Single-residue edits to a minibinder against a PemK/MazF family toxin

The starting design was a 65-residue minibinder that lay against its target mainly through its first helix and the loop after it, with a smaller contribution from the third helix. The target was a type II toxin-antitoxin system PemK/MazF family toxin from a Chloroflexota bacterium. All structures and binding effects described here were computed rather than measured.

Target sequence: MGDTFKRQRRSDVATIGSEGGGYPRRGEIWSVDLPNQPGDPHTPRPALIVSTDVRNRLAGDVVVVPLSTRLHRLPTHVFIPAGVGGIPLDSMAKCEQITTLDKQFLTDGPMGERVRDGLLAEIVYAVRRAIGEIIPLSDVPVRTRTSRRRTNP

Starting binder sequence: MNLTPRERIFLNMLLNYFSDEEEEININYLTREQIIEKLYEAREKSKGEPKKHAMAEYLLKKVQQ

Backbone model:
């Protein structure tokens, strides 16, 4: 006799629904088709969702930072190790390329768990640099190396 | 080329990872033959990195189908 017919007795009180259903969330990395020059094909790349979840739920577009596996280290780039957000390869978030993206161009995702808040803070800081925020003068870190070793001849 | 959207992302990521070019590669500008040549290069350069080498071999097989 099938007891499975009675398994799913749910209390409606326990249902705290997400009224917007599924939507991309801040901190998720998605596969996207990035727009290019008119007449050019879109570029298939991963991108990090950085817009607030209110926008992510209610608007037709999101704000993203594209990722690249070309590991150029610039002040506006943030390193993202393989595995973070589900990406398979070490990547740089290219924050100077922050853009709006219509949700129809989110082709697959999320690739994994949302990235940690600390990484999002680094991304925000790099975006601020990319859009010209004047950073207070700071000493360039003088990296003191151990004294020159003398090889024993 | 019978690549899923996820596989197209992985291909583009892999080719950019091993590229010596200044500009970001967009596989949608490339012919199948050009993609195969770049995958051969990626496979060679990924020796010693088992997961990347396996990714290159898998994608090379998929593209050549």
């Amino acid at each position: 006799m099938g007891d499975t017919f009675k398994r799913q007795r749910r209390s409606d009180v326990a249902t705290i629904g997400s009224e917007g259903g599924g939507y991309p969330r801040r901190g998720e990395i998605w596969s996207v088709d990035l727009p290019n020059q008119p007449g050019d094909p879109h570029t298939p790349r991963p991108a990090l969702i950085v817009s607030t979840d209110v926008r992510n739920r209610l608007a037709g577009d999101v704000v993203v930072v594209p990722l690249s596996t070309r590991l150029h280290r610039l002040p506006t780039h943030v390193f993202i190790p393989a595995g973070v957000g589900g990406i398979p390869l070490d990547s740089m978030a290219k924050c100077e390329q922050i853009t709006t993206l219509d949700k129809q161009f989110l082709t697959d995702g999320p690739m994994g768990e949302r990235v940690r808040d600390g990484l999002l803070a680094e991304i925000v800081y790099a975006v601020r640099r990319a859009i010209g925020e004047i950073i207070p003068l700071s000493d360039v870190p003088v990296r003191t190396r151990t004294s020159r070793r003398r090889t024993n001849p | 080329m019978n690549l899923t959207p996820r596989e197209r992302i992985f291909l583009n990521m892999l080719l950019n990872y091993f590229s010596d070019e200044e500009e970001e590669i967009n596989i949608n500008y490339l012919t199948r033959e050009q993609i195969i040549e770049k995958l051969y290069e990626a496979r060679e350069k990924s020796k010693g990195e088992p997961k990347k080498h396996a990714m290159a071999e898998y994608l090379l097989k998929k593209v050549q189908q």

The binder's first helix reached from target Asp108, across Ser31 and the Pro44–Pro46 strand, to Thr69, Arg70, Pro88 and Leu89. The following loop passed target Arg70 and Ser68 and then ran along Asp40–Pro44, while the third helix rested on target Pro88 and Leu89. Each round made one edit to the best design so far, called the template, and was judged against it.

Round 1 made N12H in the first helix, where binder Asn12 rested against target Pro44. Predicted binding after the edit was about the same, and the template was kept. His12 hydrogen-bonded to target Thr43 and lay along Thr43–Arg45. These gains may have been offset in the binder loop, where Asn28 lost its packing on target Pro41 and Tyr29 lost contact with target Asp40.

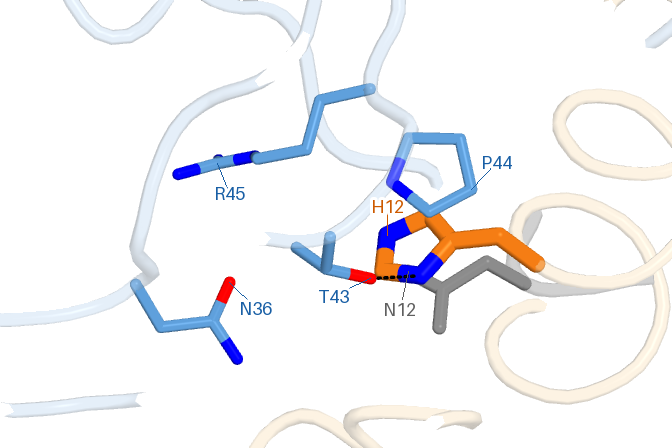
N12H near target Thr43, Pro44 and Arg45, with the old side chain in gray, the new one in orange and target residues in blue. Throughout, dashed lines are the polar contacts of just the one model drawn; the text follows the consensus of the predictions, so the two can differ.

In round 2 the binder was changed by R6L, at a first-helix arginine that lay against target Asp108 and formed a salt bridge with it. What followed was a predicted impairment of binding, and the edit was dropped. Leu6 only grazed target Ser31, Asp108 and Met111. The shorter, uncharged side chain apparently gave up the charge pair without finding useful packing in return.

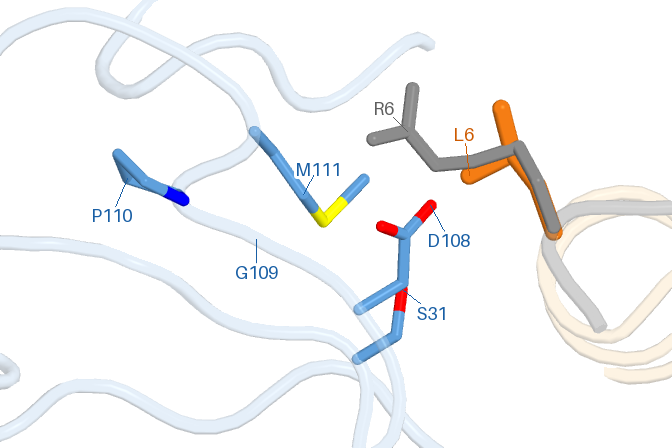
R6L with target Ser31, Asp108, Pro110 and Met111.

Round 3 tested Y29L in the loop, where binder Tyr29 hydrogen-bonded to target Asp40 and packed against Asp40 and Pro41. Against the template, the computed outcome was positive for binding, and the edit was carried forward. Leu29 kept only the contact with target Pro41. The contacts alone did not explain the gain, although the bulky ring may have cost the loop more than its hydrogen bond returned.

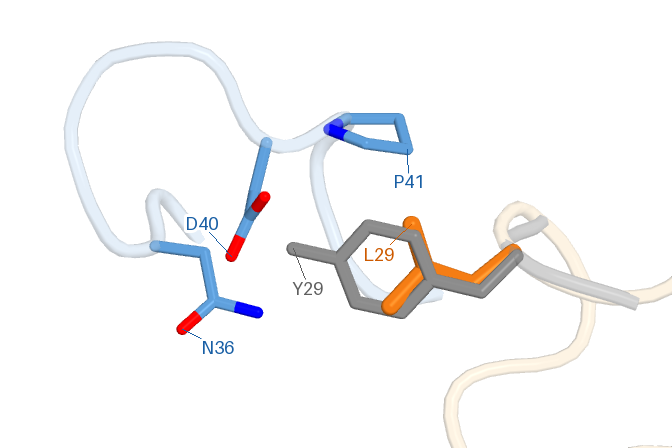
Y29L with target Asn36, Asp40 and Pro41.

Round 4 made N26L in the same loop. Binder Asn26 hydrogen-bonded to the backbone of target Pro41 and to Thr43, against which it also packed. Modelled binding after the edit was far weaker, and the template stood. Leu26 touched target Asn36 and Thr43 but made neither hydrogen bond, and binder Asn12 no longer packed against target Pro44. Leucine is close to asparagine in size, so the missing polar amide was the likely cause.

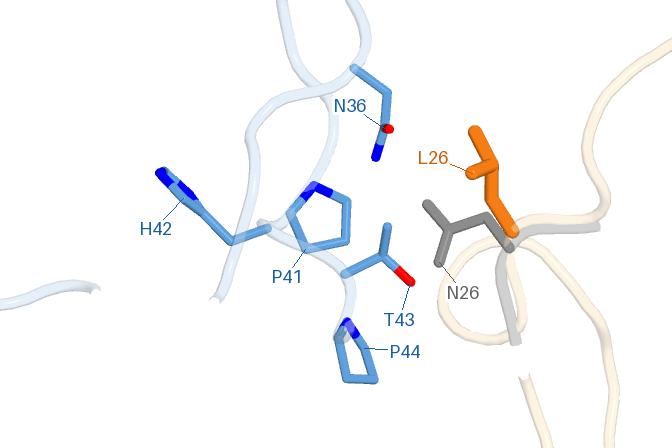
N26L with target Asn36, Pro41 and Thr43.

In round 5, N28I replaced a loop asparagine that leaned on target Pro41 and hydrogen-bonded to the backbone of His42. A large impairment of predicted binding followed, and the edit was rejected. Ile28 packed along target Pro41–Thr43 without that bond. Binder Asn12 also lost its packing and hydrogen bond to target Pro44, and binder Ile9 came away from target Arg45. Nonpolar contact seemed a poor substitute for a bond that helped position the loop.

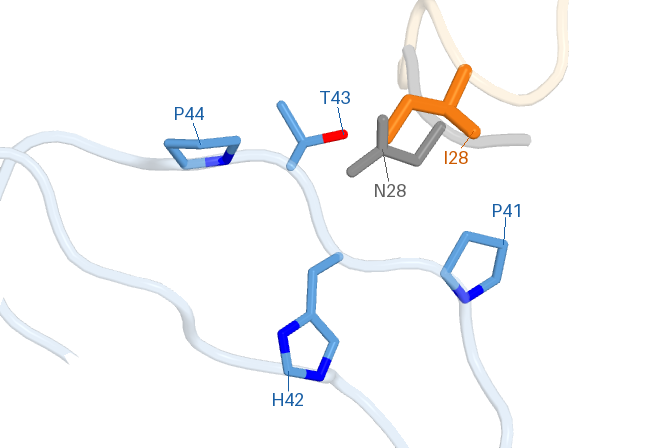
N28I with target Pro41, His42, Thr43 and Pro44.

Round 6 applied N26Q to the binder asparagine that linked the backbone of target Pro41 with Thr43. Relative to the template, the computed outcome was strongly negative for binding, so Asn26 stayed. Gln26 made only glancing contact with target Asn36, Asp40 and Thr43, while binder Asn12 and Asn28 lost their packing on target Pro44 and Pro41, respectively. Glutamine carries the same amide one methylene farther out, which suggested that the site needed asparagine's reach as well as its polarity.

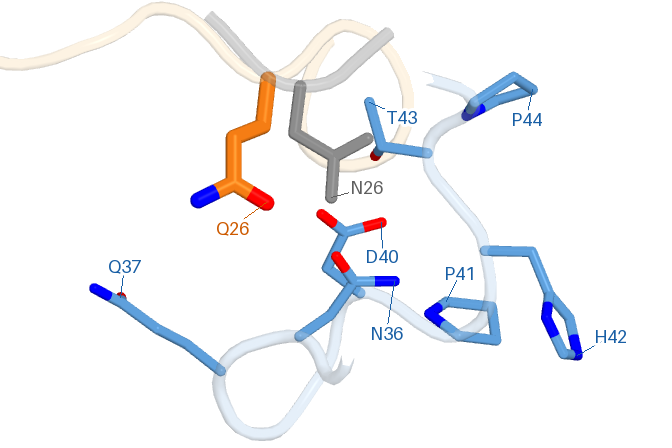
N26Q with target Asn36, Asp40, Pro41 and Thr43.

Round 7 made K52A in the third helix, where binder Lys52 lay against target Leu89. Binding after the edit was predicted to be stronger, and this design became the template. Ala52 scarcely reached target Leu89, but binder Tyr17 now packed against that leucine. Removing a long, charged side chain from beside a hydrophobic residue may have made room for a more suitable partner, and alanine is well suited to a helix.

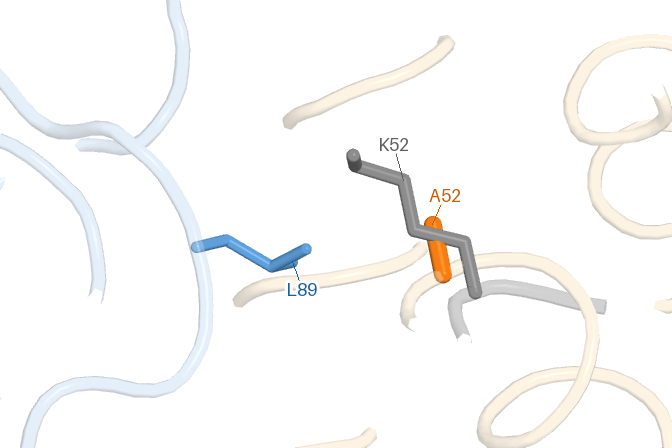
K52A beside target Leu89.

In round 8 the binder was changed by A52G, removing the methyl group that just brushed target Leu89. The consequence for modelled binding was impairment, and Ala52 was retained. Gly52 likewise had little contact with the leucine, and binder Glu24 gained packing against target Arg70. These contacts did not account for the loss; glycine's tendency to destabilize helices was a plausible cause.

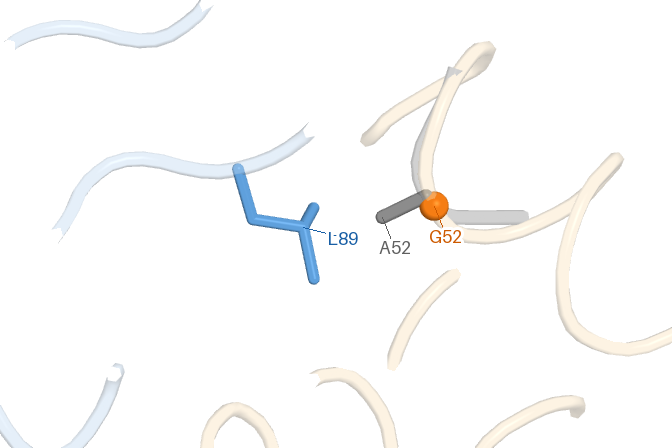
A52G beside target Leu89.

Round 9 tested E23I at a loop glutamate that only skimmed target Arg70. The computed comparison with the template was strongly negative for binding, and the edit was discarded. Ile23 made a backbone hydrogen bond to target Arg70. Its neighbour Glu24 packed against that arginine and switched its salt bridge from target Arg45 to Lys94, while binder Asn28 lost its packing on target Pro41. A branched, nonpolar residue may have rearranged this acidic loop, besides removing a negative charge near a basic surface.

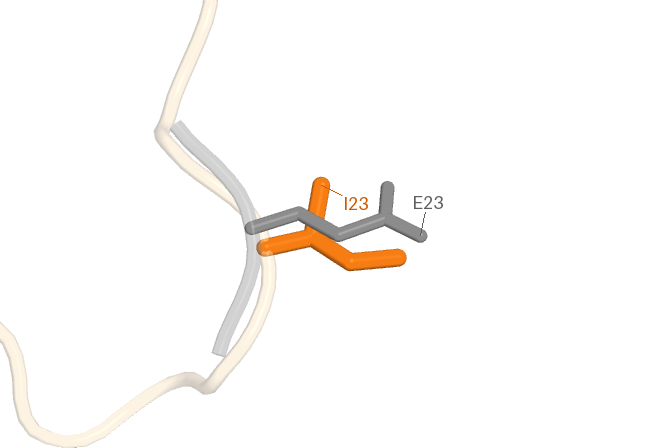
E23I, with no target residue close enough to be drawn.

Round 10 made I9P in the first helix, where binder Ile9 sat against target Ser31, Pro44 and Arg45. Predicted binding afterwards was weaker, and the template was unchanged. Pro9 kept contact with target Pro44 and Arg45 but not Ser31. Binder Arg6, Arg8 and Phe10 gained contacts, whereas binder Glu24 lost its salt bridge to target Arg45 and Asn28 its packing on target Pro41. Proline lacks a backbone amide hydrogen and may have distorted the helix.

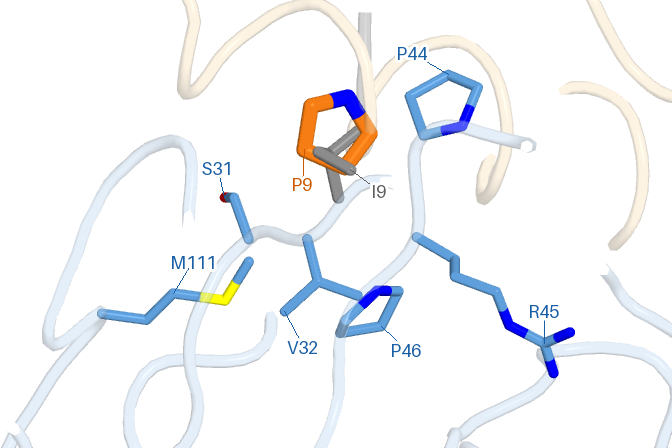
I9P with target Ser31, Pro44, Arg45 and Pro46.

In round 11, N26L was applied to the template that now carried Ala52, with binder Asn26 still bonded to target Pro41 and Thr43. What followed was again a large predicted impairment, and the edit was dropped. Leu26 packed only against target Asn36. Binder Arg8 gained packing on target Pro44 as Asn12 lost it, and binder Glu24 lost its salt bridge to target Arg45. The asparagine's hydrogen bonds appeared to matter in this background too.

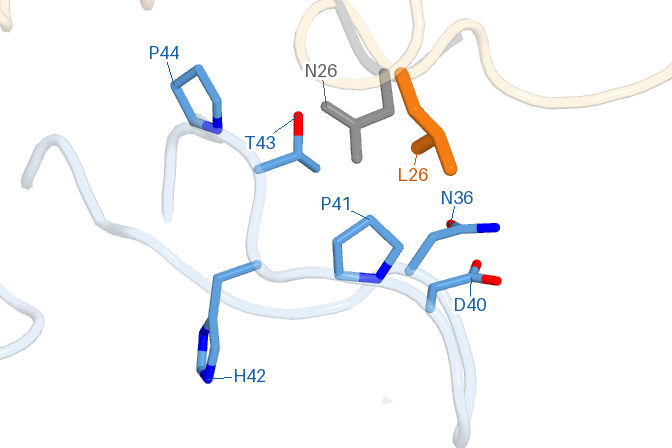
N26L with target Asn36, Asp40, Pro41 and Thr43.

Round 12 tested N26F, putting an aromatic ring in place of the amide that bonded to target Pro41 and Thr43. Against the template, the computed effect on binding was strongly negative, and Asn26 was kept. Phe26 packed against both target residues but hydrogen-bonded to neither. Binder Ile9, Phe10 and Glu24 gained packing, yet Asn12 lost its hold on target Pro44 and Glu24 its salt bridge to target Arg45. Added bulk seemingly could not replace well-placed polar groups.

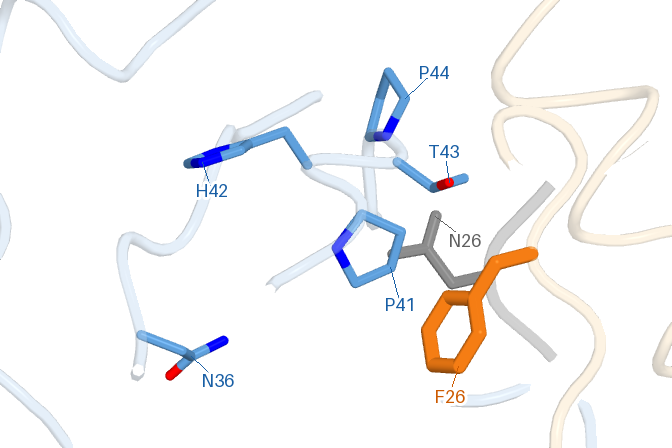
N26F with target Pro41, Thr43 and Pro44.

Round 13 made I9T at the binder isoleucine that contacted target Ser31, Pro44 and Arg45. Modelled binding after the edit was stronger, and it entered the template. Thr9 kept those contacts, reached target Pro46 and hydrogen-bonded to Ser31. Nearby, binder Pro5 met target Thr107, binder Arg6 bonded to the backbone of target Pro110, and binder Arg8 settled against target Pro44. Threonine probably suited the site because it kept a compact, branched shape while offering a hydroxyl to the serine.

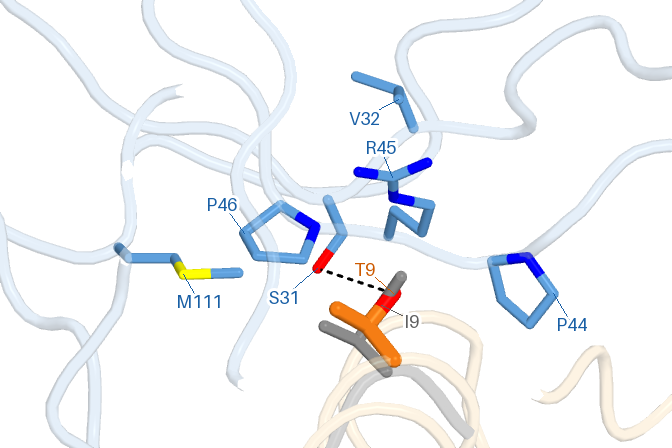
I9T with target Ser31, Pro44, Arg45 and Pro46.

In round 14 the binder was changed by R8K, at the first-helix arginine now resting on target Pro44. There was essentially no net effect on predicted binding, and Arg8 remained. Lys8 packed against the same proline, although binder Thr9 ceased to. Either long, basic side chain seemed able to supply this contact.

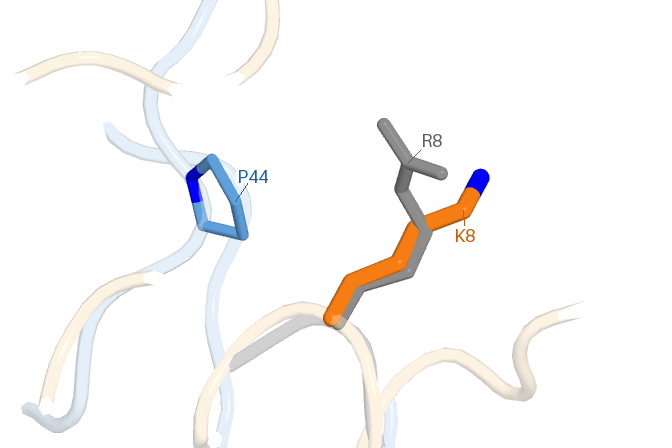
R8K beside target Pro44.

Round 15 tested N12W, where binder Asn12 packed against target Pro44 and hydrogen-bonded to its backbone. Compared with the template, the computed outcome was about flat for binding, and the edit was not adopted. Trp12 hydrogen-bonded to target Asn36 and spread over Thr43–Pro46 and Ser68. Among other shifts, binder Ser19 lost its hydrogen bond to target Arg70, and binder Thr9 and Asn28 lost packing on target Pro44 and Pro41, respectively. As with histidine, a larger footprint here appeared to be paid for elsewhere.

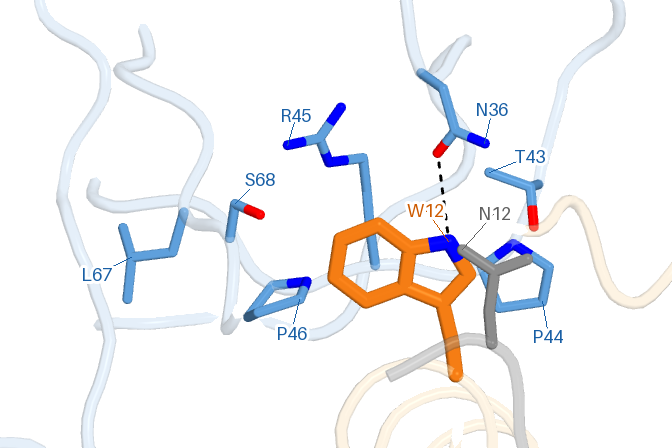
N12W with target Asn36, Thr43, Pro44, Arg45, Pro46 and Ser68.

Round 16 made L29A, shortening the loop leucine that lay on target Pro41. Expected binding after the edit was about the same, and Leu29 stayed. Ala29 hardly touched the proline. Leucine's packing therefore seemed to contribute little, suggesting that the gain in round 3 came mostly from removing tyrosine.

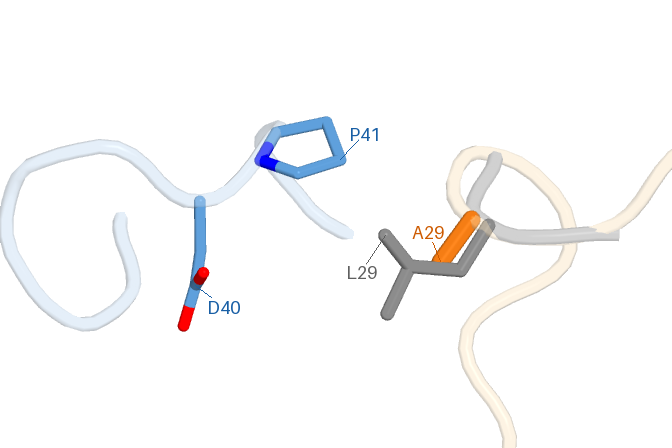
L29A with target Asp40 and Pro41.

In round 17, T9E replaced the binder threonine that hydrogen-bonded to target Ser31 and packed against Ser31 and Pro44–Pro46. Impaired binding followed in the prediction, and Thr9 was retained. Glu9 still bonded to the serine and touched Pro44–Pro46, but no longer packed against Ser31. Binder Pro5 left target Thr107, and binder Arg6 lost its packing on target Asp108 and its bond to Pro110. A hydrogen bond alone was apparently insufficient; the longer, charged side chain may have displaced the start of the helix.

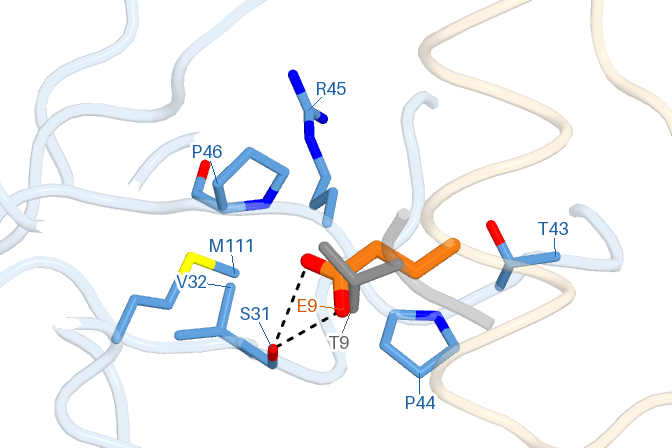
T9E with target Ser31, Pro44, Arg45 and Pro46.

The best design overall was that of round 13, carrying I9T/Y29L/K52A. Its predicted binding was far better than that of the starting design, and its interface was modelled with confidence.

Final binder sequence: MNLTPRERTFLNMLLNYFSDEEEEININLLTREQIIEKLYEAREKSKGEPKAHAMAEYLLKKVQQ

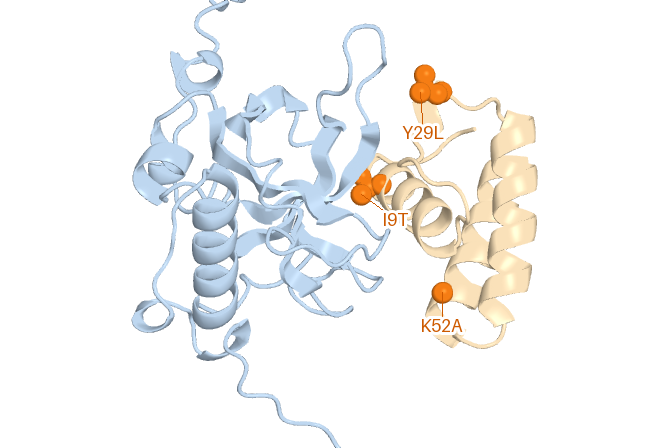
The final complex, with the target in pale blue, the binder in pale orange and the side chains changed by I9T/Y29L/K52A as orange spheres.

Taken together, the predictions favored a binder that met target Pro41–Thr43 with short, precisely placed hydrogen-bonding side chains. Asparagine was preferred at binder position 26 over leucine, phenylalanine and even glutamine, and at position 28 over isoleucine. In the first helix, they favored arginine at position 6 to pair with target Asp108, and a compact hydroxyl-bearing threonine at position 9 to meet target Ser31. Binder Phe10, Met13, Leu14, Tyr17 and Met55 covered the hydrophobic patch at target Pro88 and Leu89, although none was edited. Beside that patch, a small, helix-forming alanine was favored at binder position 52.

The predictions argued against proline or glutamate at binder position 9, lysine or glycine at 52, tyrosine at 29, and isoleucine in place of Glu23, despite that glutamate's slight direct contact. Positions 8 and 12 tolerated the replacements tried, and leucine and alanine served about equally at 29. Extra contact did not by itself improve predicted binding, particularly when it came at the expense of the loop's hydrogen bonds to the target.